# Varying an antibody Fv against a CHAD domain-containing protein

The target is a CHAD domain-containing protein from Desulfovibrionaceae.

Target sequence: MLAWLRKKWRHLADKRHLAREIHPETFRTMAAELAELAEVASKVRPEEQAFLLKARRIRREMQELGRMAARPEFRMLPSQKRLELRESLLSSREQLLKTLYDAPVVTTTRQ

Starting Fv, with heavy chain (HC) and light chain (LC) each numbered sequentially: VH: QVQLVQSGAEVKKPGASVKVSCKAFGYISFFSSIHWVRQAPGQGLEWVGWINPNTGRTNYAQKFQGRVTMTRDTSISTAYMELSRLRSDDTAVYYCARDNFRNYAKGIWGQGTMVTVSS VL: DIQMTQSPSSVSASVGDRVTIACRASESIIYLLNWYQQRPGKAPQLLIYAASNLQSGVPSRFSGSGSGTDFTLTINSLQPEDFATYYCQQSYTSPYTFGGGTKLEIK

Predicted complex (target, then binder):
């Protein structure tokens, strides 16, 4: 599961071009992928209440980002704001993936 | 719900530095930047700058460039603002606030930290 | 820097009145304007974001309008808790400047 998540995220990132990094469709796609990652993460660690709350909030914010990126007004935002948003999304993806890798100590099992 | 809690009031002499902390309680949003806004007694609000807690990038108002440094410690969900070479007109309440990604609207504010600079 | 000019600087009104506060930007900020309420001794609180969007938990008697350079905040049927200072802020470009404030006082 974690390897599949890493491959899926890497594949999405590899398809992106620098010139398209701040296009509204890129944000809609990233929002959908991050929401899916948070959903999967909540299923891997179902007993940790604080983590479940964090995952639920991430999903809600990605849904809002998706809606906002679909609005015509989103293209009117300055490029600087959209670039900072992109950096935040990439950093947050790394944090979410790290949380999945740093799951509680387990024996060597395939998941 | 999210809450921002700031460090306590400080009294400083001209020429000193002050470092104000802003600790976040609650979930960590992908989209939050921490802004610093100050208010001199009886005066309006003045934007100082922001820090992106995910990347560590900063943006300062030109007025404060060279005197302000914003940092964060992600392990304790805390942002810092340090203002150096203090002057009496730096006396103000300093607020931290967390923005919404769409418009930098500041939906969550700390309680403020009074910094008094006097001889 | 974008200058934000609020008017009036103060207004005296009674409970039940309708009040309109104006904010003008020195250049177009499209719709990137926010309104805040500050009660004495308290931190500011967000009322309106992106010109016309009501923040969650804010009473519907507050509304915002405008685009480009001219914006208004309207408070219908003033309540006792609405007597405070109101600030606009542009969020279009750094530095993210505030208006000078409008103090709303009980008549």
């Amino acid at each position: 599961m974690l390897a599949w998540l890493r491959k899926k995220w890497r594949h999405l990132a590899d398809k992106r071009h620098l010139a398209r990094e701040i296009h509204p469709e890129t944000f809609r796609t990233m929002a959908a992928e991050l929401a899916e990652l948070a959903e999967v993460a909540s299923k891997v660690r179902p007993e940790e209440q604080a983590f479940l709350l964090k995952a639920r909030r991430i999903r809600r914010e990605m849904q809002e980002l998706g809606r906002m990126a679909a609005r015509p007004e989103f293209r009117m935002l300055p490029s600087q704001k959209r670039l900072e948003l992109r950096e935040s999304l990439l950093s947050s993806r790394e944090q979410l993936l790290k949380t999945l890798y740093d799951a509680p100590v387990v024996t060597t099992t395939r998941q | 719900q999210v809450q921002l809690v700031q460090s306590g009031a400080e009294v400083k002499k001209p020429g000193a530095s002050v470092k104000v902390s802003c600790k976040a309680f609650g979930y960590i949003s992908f989209f939050s930047s921490i802004h610093w806004v100050r208010q001199a007694p009886g005066q309006g609000l003045e934007w100082v700058g922001w820090i992106n807690p995910n990347t560590g990038r900063t943006n300062y108002a030109q007025k404060f460039q060279g005197r302000v440094t914003m940092t964060r410690d992600t392990s304790i969900s805390t942002a810092y603002m340090e203002l150096s070479r203090l002057r009496s007109d730096d006396t103000a309440v300093y607020y931290c606030a967390r923005d919404n990604f769409r418009n930098y609207a500041k939906g969550i504010w700390g309680q403020g930290t009074m910094v008094t600079v006097s001889s | 820097d974008i200058q934000m000019t609020q008017s009036p600087s103060s207004v005296s009104a009674s409970v039940g009145d309708r009040v309109t506060i104006a904010c003008r930007a020195s250049e177009s900020i499209i719709y990137l304007l926010n309104w805040y309420q500050q009660r004495p001794g308290k931190a500011p609180q967000l009322l309106i974001y992106a010109a016309s969007n009501l923040q969650s938990g804010v009473p519907s008697r507050f509304s915002g309008s405008g685009s480009g350079t001219d914006f208004t905040l309207t408070i219908n049927s003033l309540q006792p808790e609405d007597f405070a200072t109101y600030y606009c802020q542009q969020s279009y470009t750094s530095p993210y400047t505030f208006g000078g404030g409008t103090k709303l006082e009980i008549k």

Every structure and binding outcome described here is computed, not measured.

## 1. What happens with HC S29->G and LC Y31->G?

In CDR-H1, HC S29 hydrogen-bonds to target E61. In CDR-L1, LC Y31 lies against target E73 and M76 and hydrogen-bonds to the E73 backbone. The pair is predicted to be tolerated, ranking about level with the starting design, which remains the parent (the best design so far). The variant cannot be placed reliably on the target, so contacts cannot explain the result.

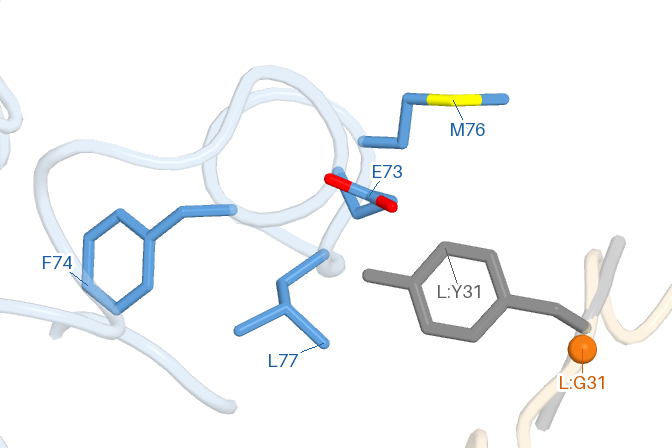
LC Y31->G near target E73, F74, M76 and L77, with the old side chain gray, the new residue orange and the target blue. Throughout, dashed lines are the polar contacts of just the one model drawn; the text follows the consensus of the predictions, so the two can differ.

## 2. How do HC R57->W and LC Y96->W fare?

HC R57, in CDR-H2, forms a salt bridge with target E87, while LC Y96, in CDR-L3, only grazes target K81. The calculation disfavors this variant and yields no dependable binding geometry. Lost charge pairing or crowding by either tryptophan could be responsible.

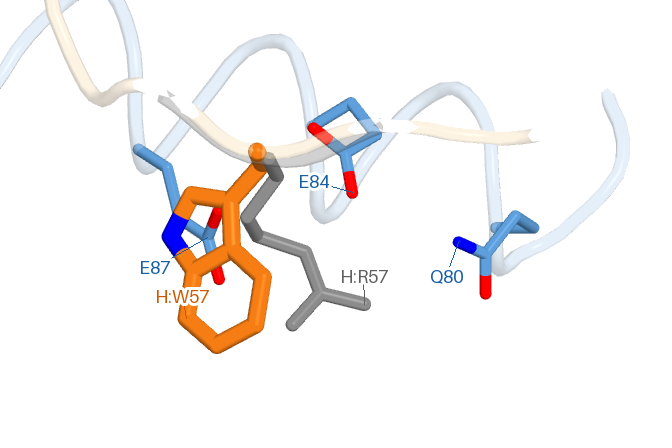
HC R57->W, overlaid on the parent's pose, near target Q80, E84 and E87.

## 3. What follows from HC G26->Y and LC L32->V?

HC G26, in CDR-H1, has no consistent target contact, and LC L32, in CDR-L1, rests against target L77. Together the changes are predicted to impair binding. The pose is uncertain, and the effect of replacing a flexible glycine cannot be separated here from that of shortening the leucine.

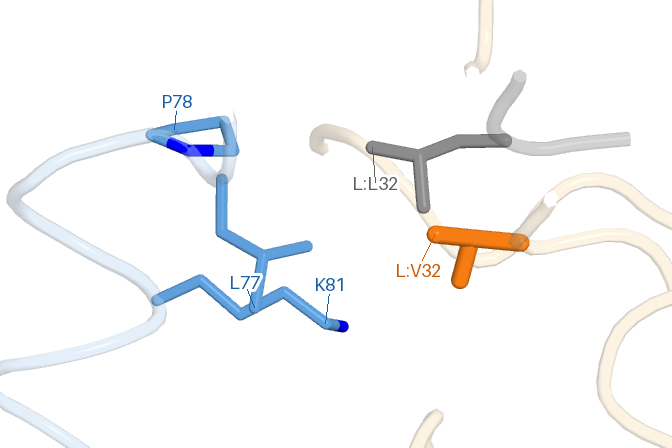
LC L32->V beside target L77, P78 and K81.

## 4. What do HC T55->V and HC R57->H do?

Both CDR-H2 residues face target E87, which HC T55 brushes and HC R57 holds in a salt bridge. The modelled interaction is about unchanged, so the parent stays. HC V55 now sits against E87, HC H57 hydrogen-bonds to it, and HC Y104 gains contact with target L77. These contacts may offset the missing salt bridge.

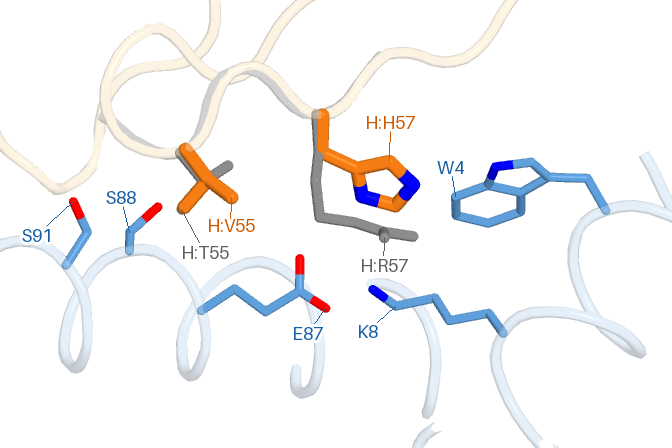
HC T55->V and HC R57->H near target E87, S88 and S91, with the parent overlaid on the variant's pose.

## 5. What is the effect of HC F30->S with HC R57->E?

HC F30, in CDR-H1, lies against target I58 and S92, and HC R57 pairs with target E87. This combination is expected to reduce affinity. No trustworthy pose emerges, but serine gives up nonpolar surface and glutamate could repel E87, so either might contribute.

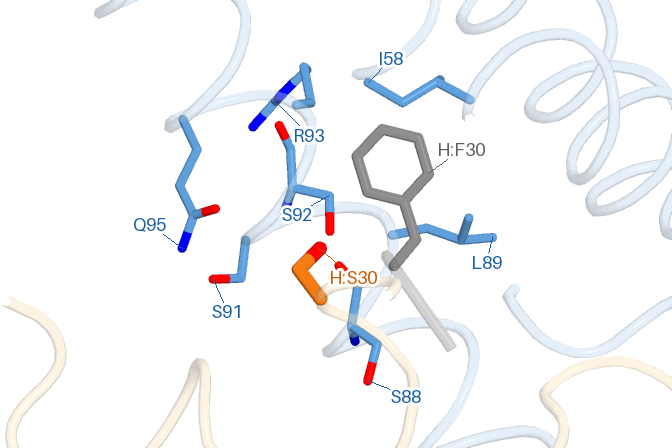
HC F30->S, overlaid on the parent's pose, near target I58, S88, L89 and S92.

## 6. What does LC L32->V do alone?

The parent's leucine contacts target L77. Shortening it is predicted to be tolerated, without displacing the parent. Valine scarcely reaches L77, but LC Y92 picks up that contact and may compensate. The loss in variant 3 therefore probably involves HC G26->Y, alone or in combination.

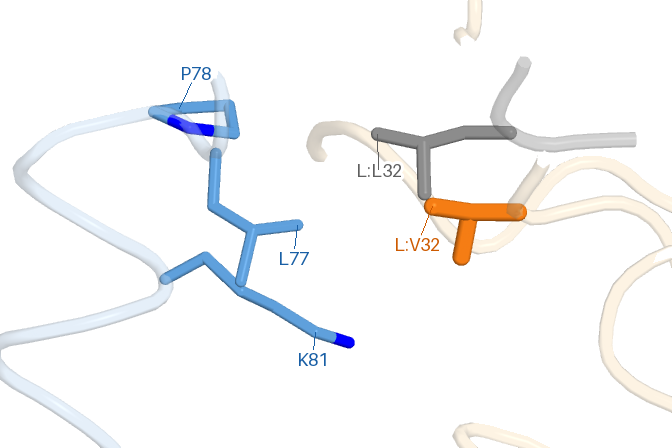
LC L32->V with target L77, P78 and K81.

## 7. How does HC F30->I compare?

The phenylalanine touches target I58 and S92. With isoleucine, the modelled interaction gets much stronger, and this variant becomes the parent.

HC I30 keeps the S92 contact, and its backbone hydrogen-bonds to target S88. HC Y104 gains target L77, while HC F31 loses target E61 and HC R102 loses target M68. A smaller but still hydrophobic side chain may let the loop settle closer to the target helix.

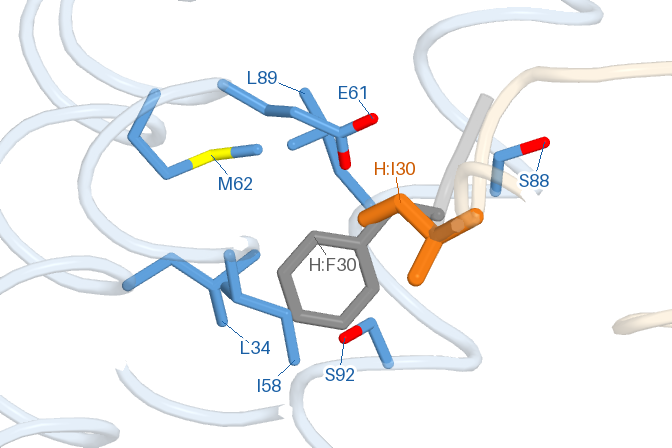
HC F30->I among target I58, E61, M62, S88, L89 and S92.

## 8. What happens with HC Y104->R?

In CDR-H3, HC Y104 rests on target L77 and K81. The change is predicted to be severely damaging. Arginine makes a salt bridge with target E84 but brings its positive charge close to K81. Repulsion and the loss of ring packing probably outweigh the new bridge.

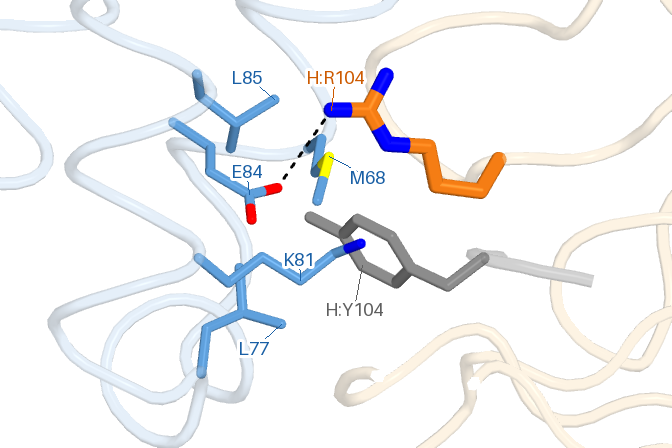
HC Y104->R near target M68, L77, K81, E84 and L85.

## 9. What does LC T93->P do?

LC T93, in CDR-L3, makes no sustained contact with the target. Proline here is disfavored by the calculation. It makes no sustained contact either, but LC L32 loses target L77, while HC N54 gains hydrogen bonds with target S88 and S91. Proline restricts the backbone, so the cost may come indirectly through loop shape.

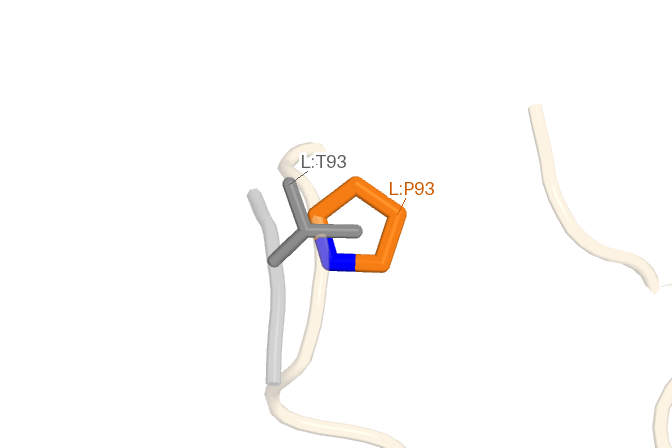
LC T93->P, with no target residue close enough to show.

## 10. How does HC S29->R fare?

The small serine hydrogen-bonds to target E61. Arginine is expected to reduce affinity sharply. It lies along E61 and forms a salt bridge with target E64. The HC I30 backbone gains a hydrogen bond to E61, while HC F31 loses target S88. Since glycine is tolerated in variant 1, the likelier problem is a long side chain shifting CDR-H1, more than the missing hydroxyl.

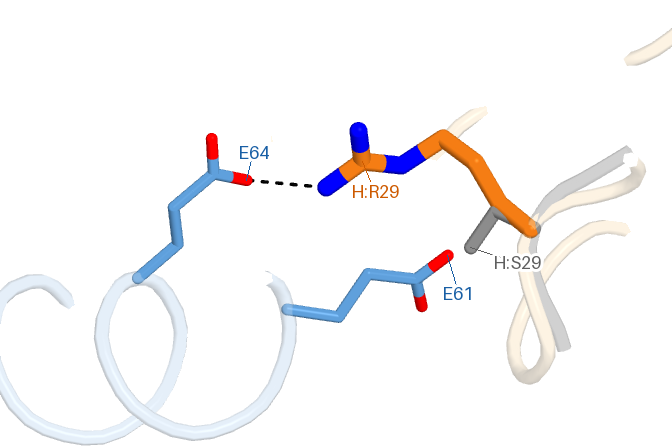
HC S29->R beside target E61 and E64.

## 11. What follows from HC N54->S and HC R57->L?

In CDR-H2, HC N54 skims target S88, S91, S92 and Q95, and HC R57 bridges to target E87. The modelled interaction gets weaker. The HC S54 backbone hydrogen-bonds to S91, and HC L57 touches E87 without pairing with its charge. Leaving that glutamate without its polar partner may be costly, although neither change is tested alone.

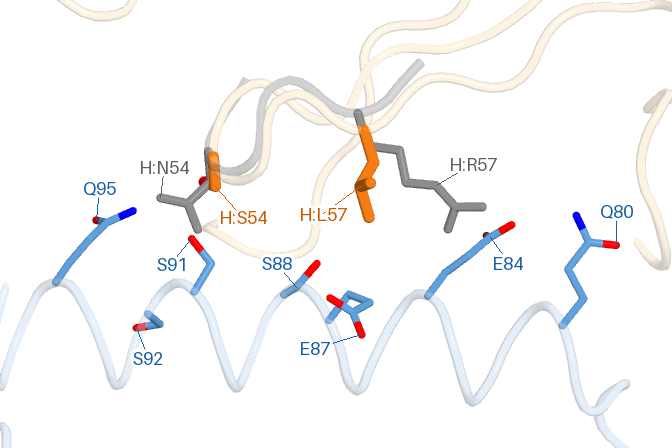
HC N54->S and HC R57->L near target E84, E87, S88, S91, S92 and Q95.

## 12. What is the effect of HC Y104->E?

The tyrosine contacts target L77 and K81. Glutamate is predicted to impair binding, though less than arginine does. It lies against K81 and forms a salt bridge with it. HC F31 regains target E61 and HC R102 regains target M68, but HC R57 loses its bridge to target E87. With both charges disfavored, this site seems to value aromatic packing above charge pairing.

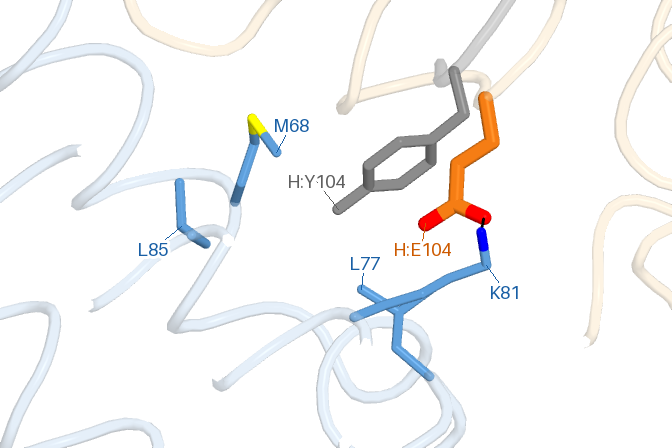
HC Y104->E near target M68, L77, K81 and L85.

## 13. What happens with LC Y92->K?

LC Y92, in CDR-L3, sits against target P78. The change is predicted to be damaging. Lysine makes only glancing contact with target P78 and K81, and LC L32 loses target L77. Aromatic rings fit well against proline, and a flexible, charged chain probably cannot supply that surface.

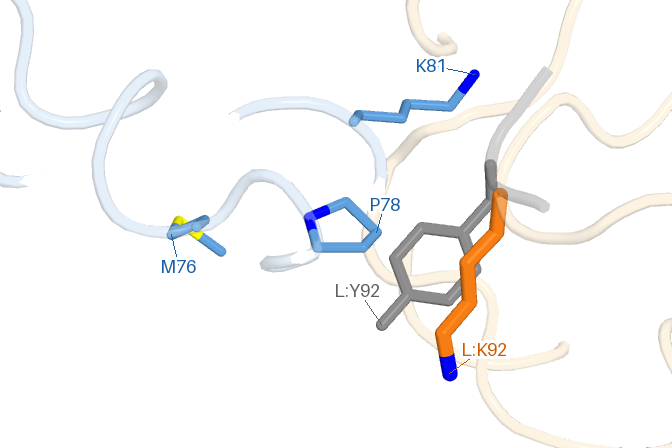
LC Y92->K beside target M76, P78 and K81.

## 14. How does LC I30->N compare?

LC I30, in CDR-L1, leans on target M76. Predicted affinity stays about the same, and the parent is kept. Asparagine hydrogen-bonds to the M76 backbone, apparently an even trade for the nonpolar contact.

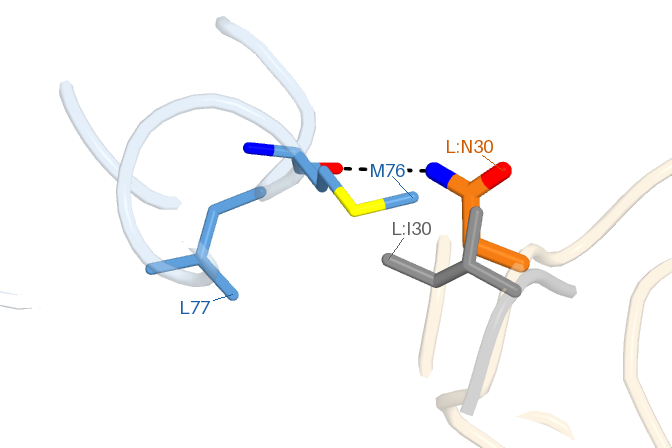
LC I30->N beside target M76 and L77.

## 15. What does HC G107->D do?

HC G107, in CDR-H3, has no stable target contact. Aspartate is predicted to improve binding and joins HC I30 in the new parent. It has no stable contact either, but HC R102 gains a salt bridge with target E61. The aspartate may steady the loop, although the contacts do not establish how.

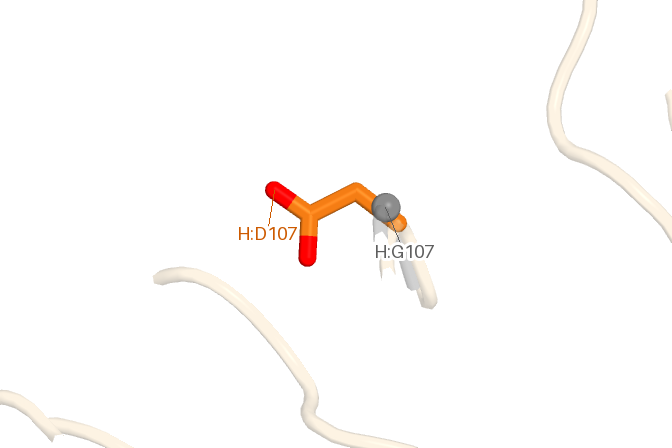
HC G107->D, with no target residue near enough to draw.

## 16. What does HC R57->H do alone?

In this parent, the arginine lies against target E87 and forms a salt bridge with it. Histidine is predicted to be tolerated, with no clear gain, so arginine stays. HC H57 still touches E87 and hydrogen-bonds to target E84. As in variant 4, a hydrogen-bonding partner seems sufficient for this acidic patch.

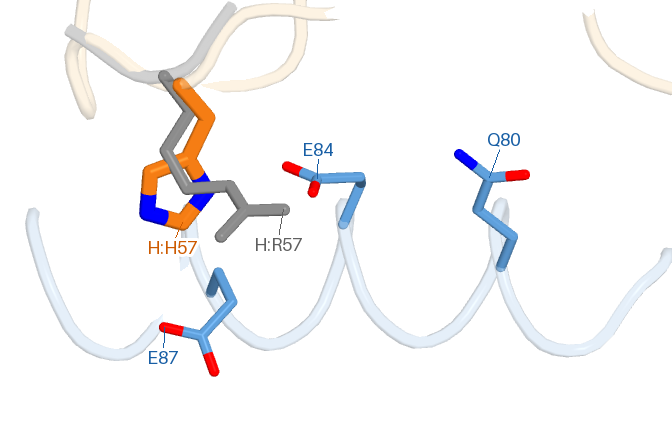
HC R57->H near target Q80, E84 and E87.

## 17. How do HC F101->V and LC Y31->K fare?

HC F101, in CDR-H3, contacts target M68 and L85. LC Y31 touches target E73 and M76 and hydrogen-bonds to the E73 backbone. The pair is strongly disfavored by the calculation.

Valine hardly reaches M68 and L85, and lysine makes no lasting contact. HC F31 also loses target S88, LC L32 loses target K81, and HC R102 loses its bridge to target E61. Because variant 1 tolerates losing LC Y31, the missing phenylalanine ring is a plausible cause, but lysine may carry its own cost.

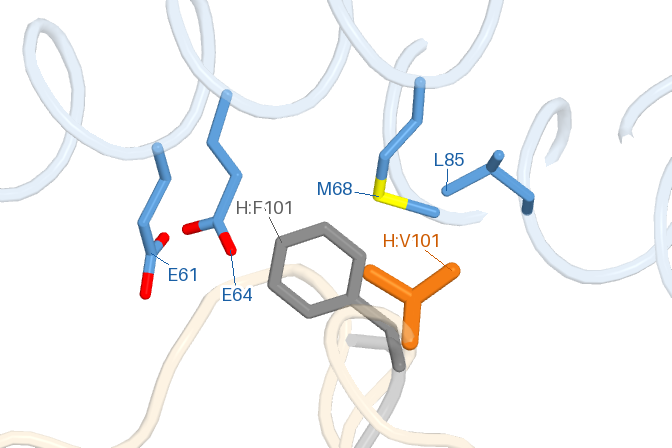
HC F101->V among target E61, E64, M68 and L85.

## 18. What follows from HC N52->K and HC Y104->W?

HC N52, in CDR-H2, hydrogen-bonds to target S88, and HC Y104 rests on target L77. The pair is expected to enhance affinity, and both changes enter the parent.

HC K52 lies against target E84 and forms a salt bridge with it, while HC W104 spans target M68, L77 and K81. HC N54 gains hydrogen bonds to target S92 and the S88 backbone. HC F101 trades target L85 for E61, and HC R102 loses its packing against target E64. The new charge pair and the broader ring could each help, but their contributions are not separated.

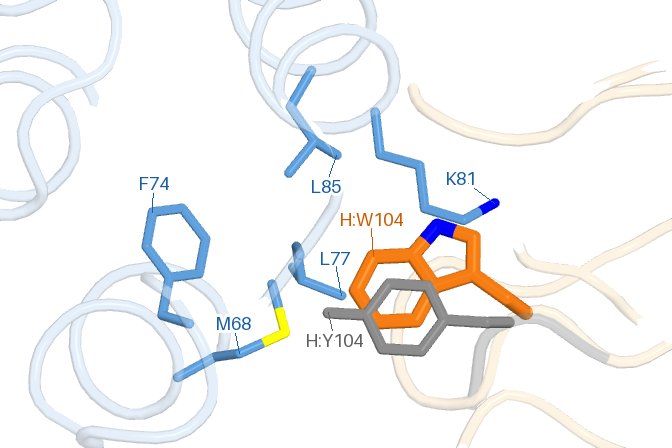
HC Y104->W among target M68, F74, L77, K81 and L85.

## The resulting design

Variant 18 is the best overall and is strongly favored by the calculation over the start. It carries HC F30->I, HC N52->K, HC Y104->W and HC G107->D, with LC unchanged, and its interface is predicted with confidence.

Final Fv: VH: QVQLVQSGAEVKKPGASVKVSCKAFGYISIFSSIHWVRQAPGQGLEWVGWIKPNTGRTNYAQKFQGRVTMTRDTSISTAYMELSRLRSDDTAVYYCARDNFRNWAKDIWGQGTMVTVSS VL: DIQMTQSPSSVSASVGDRVTIACRASESIIYLLNWYQQRPGKAPQLLIYAASNLQSGVPSRFSGSGSGTDFTLTINSLQPEDFATYYCQQSYTSPYTFGGGTKLEIK

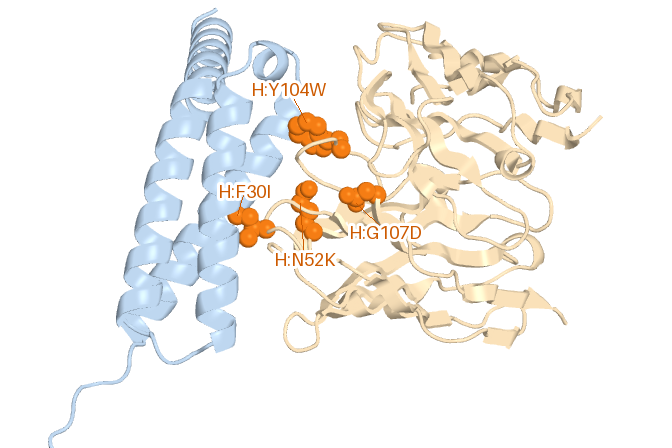
The final complex, with the target pale blue, the binder pale orange and side chains that differ from the start as orange spheres.

## What this target wants from a binder

The predictions favor hydrophobic side chains of the appropriate size against the target's helices. At HC 30, beside target I58, isoleucine is much preferred to phenylalanine. HC F31, never varied, contacts target M62, L65, L85, S88 and L89. In CDR-H3, the favored design has aromatic rings at HC 101, against target L65 and M68, and at HC 104, against target M68, L77 and K81.

Around this core, it pairs positive side chains with the target's glutamates: HC K52 with E84, HC R57 with E87, and HC R102 with E61 and E64. Histidine also serves at HC 57. HC Y27 and HC S29 hydrogen-bond to target E61, and HC N54 to target S88, S92 and Q95. Aspartate is favored at HC 107 without a direct contact.

LC covers the target stretch from E73 to K81. Here the predictions favor keeping the ring of LC Y92 against target P78, while allowing asparagine at LC 30 or valine at LC 32.

They disfavor arginine or glutamate at HC 104, arginine at HC 29, lysine at LC 92 and proline at LC 93. The first three all form new salt bridges and still weaken predicted binding, so a charge pair seems worth adding only where the surrounding packing can accommodate it.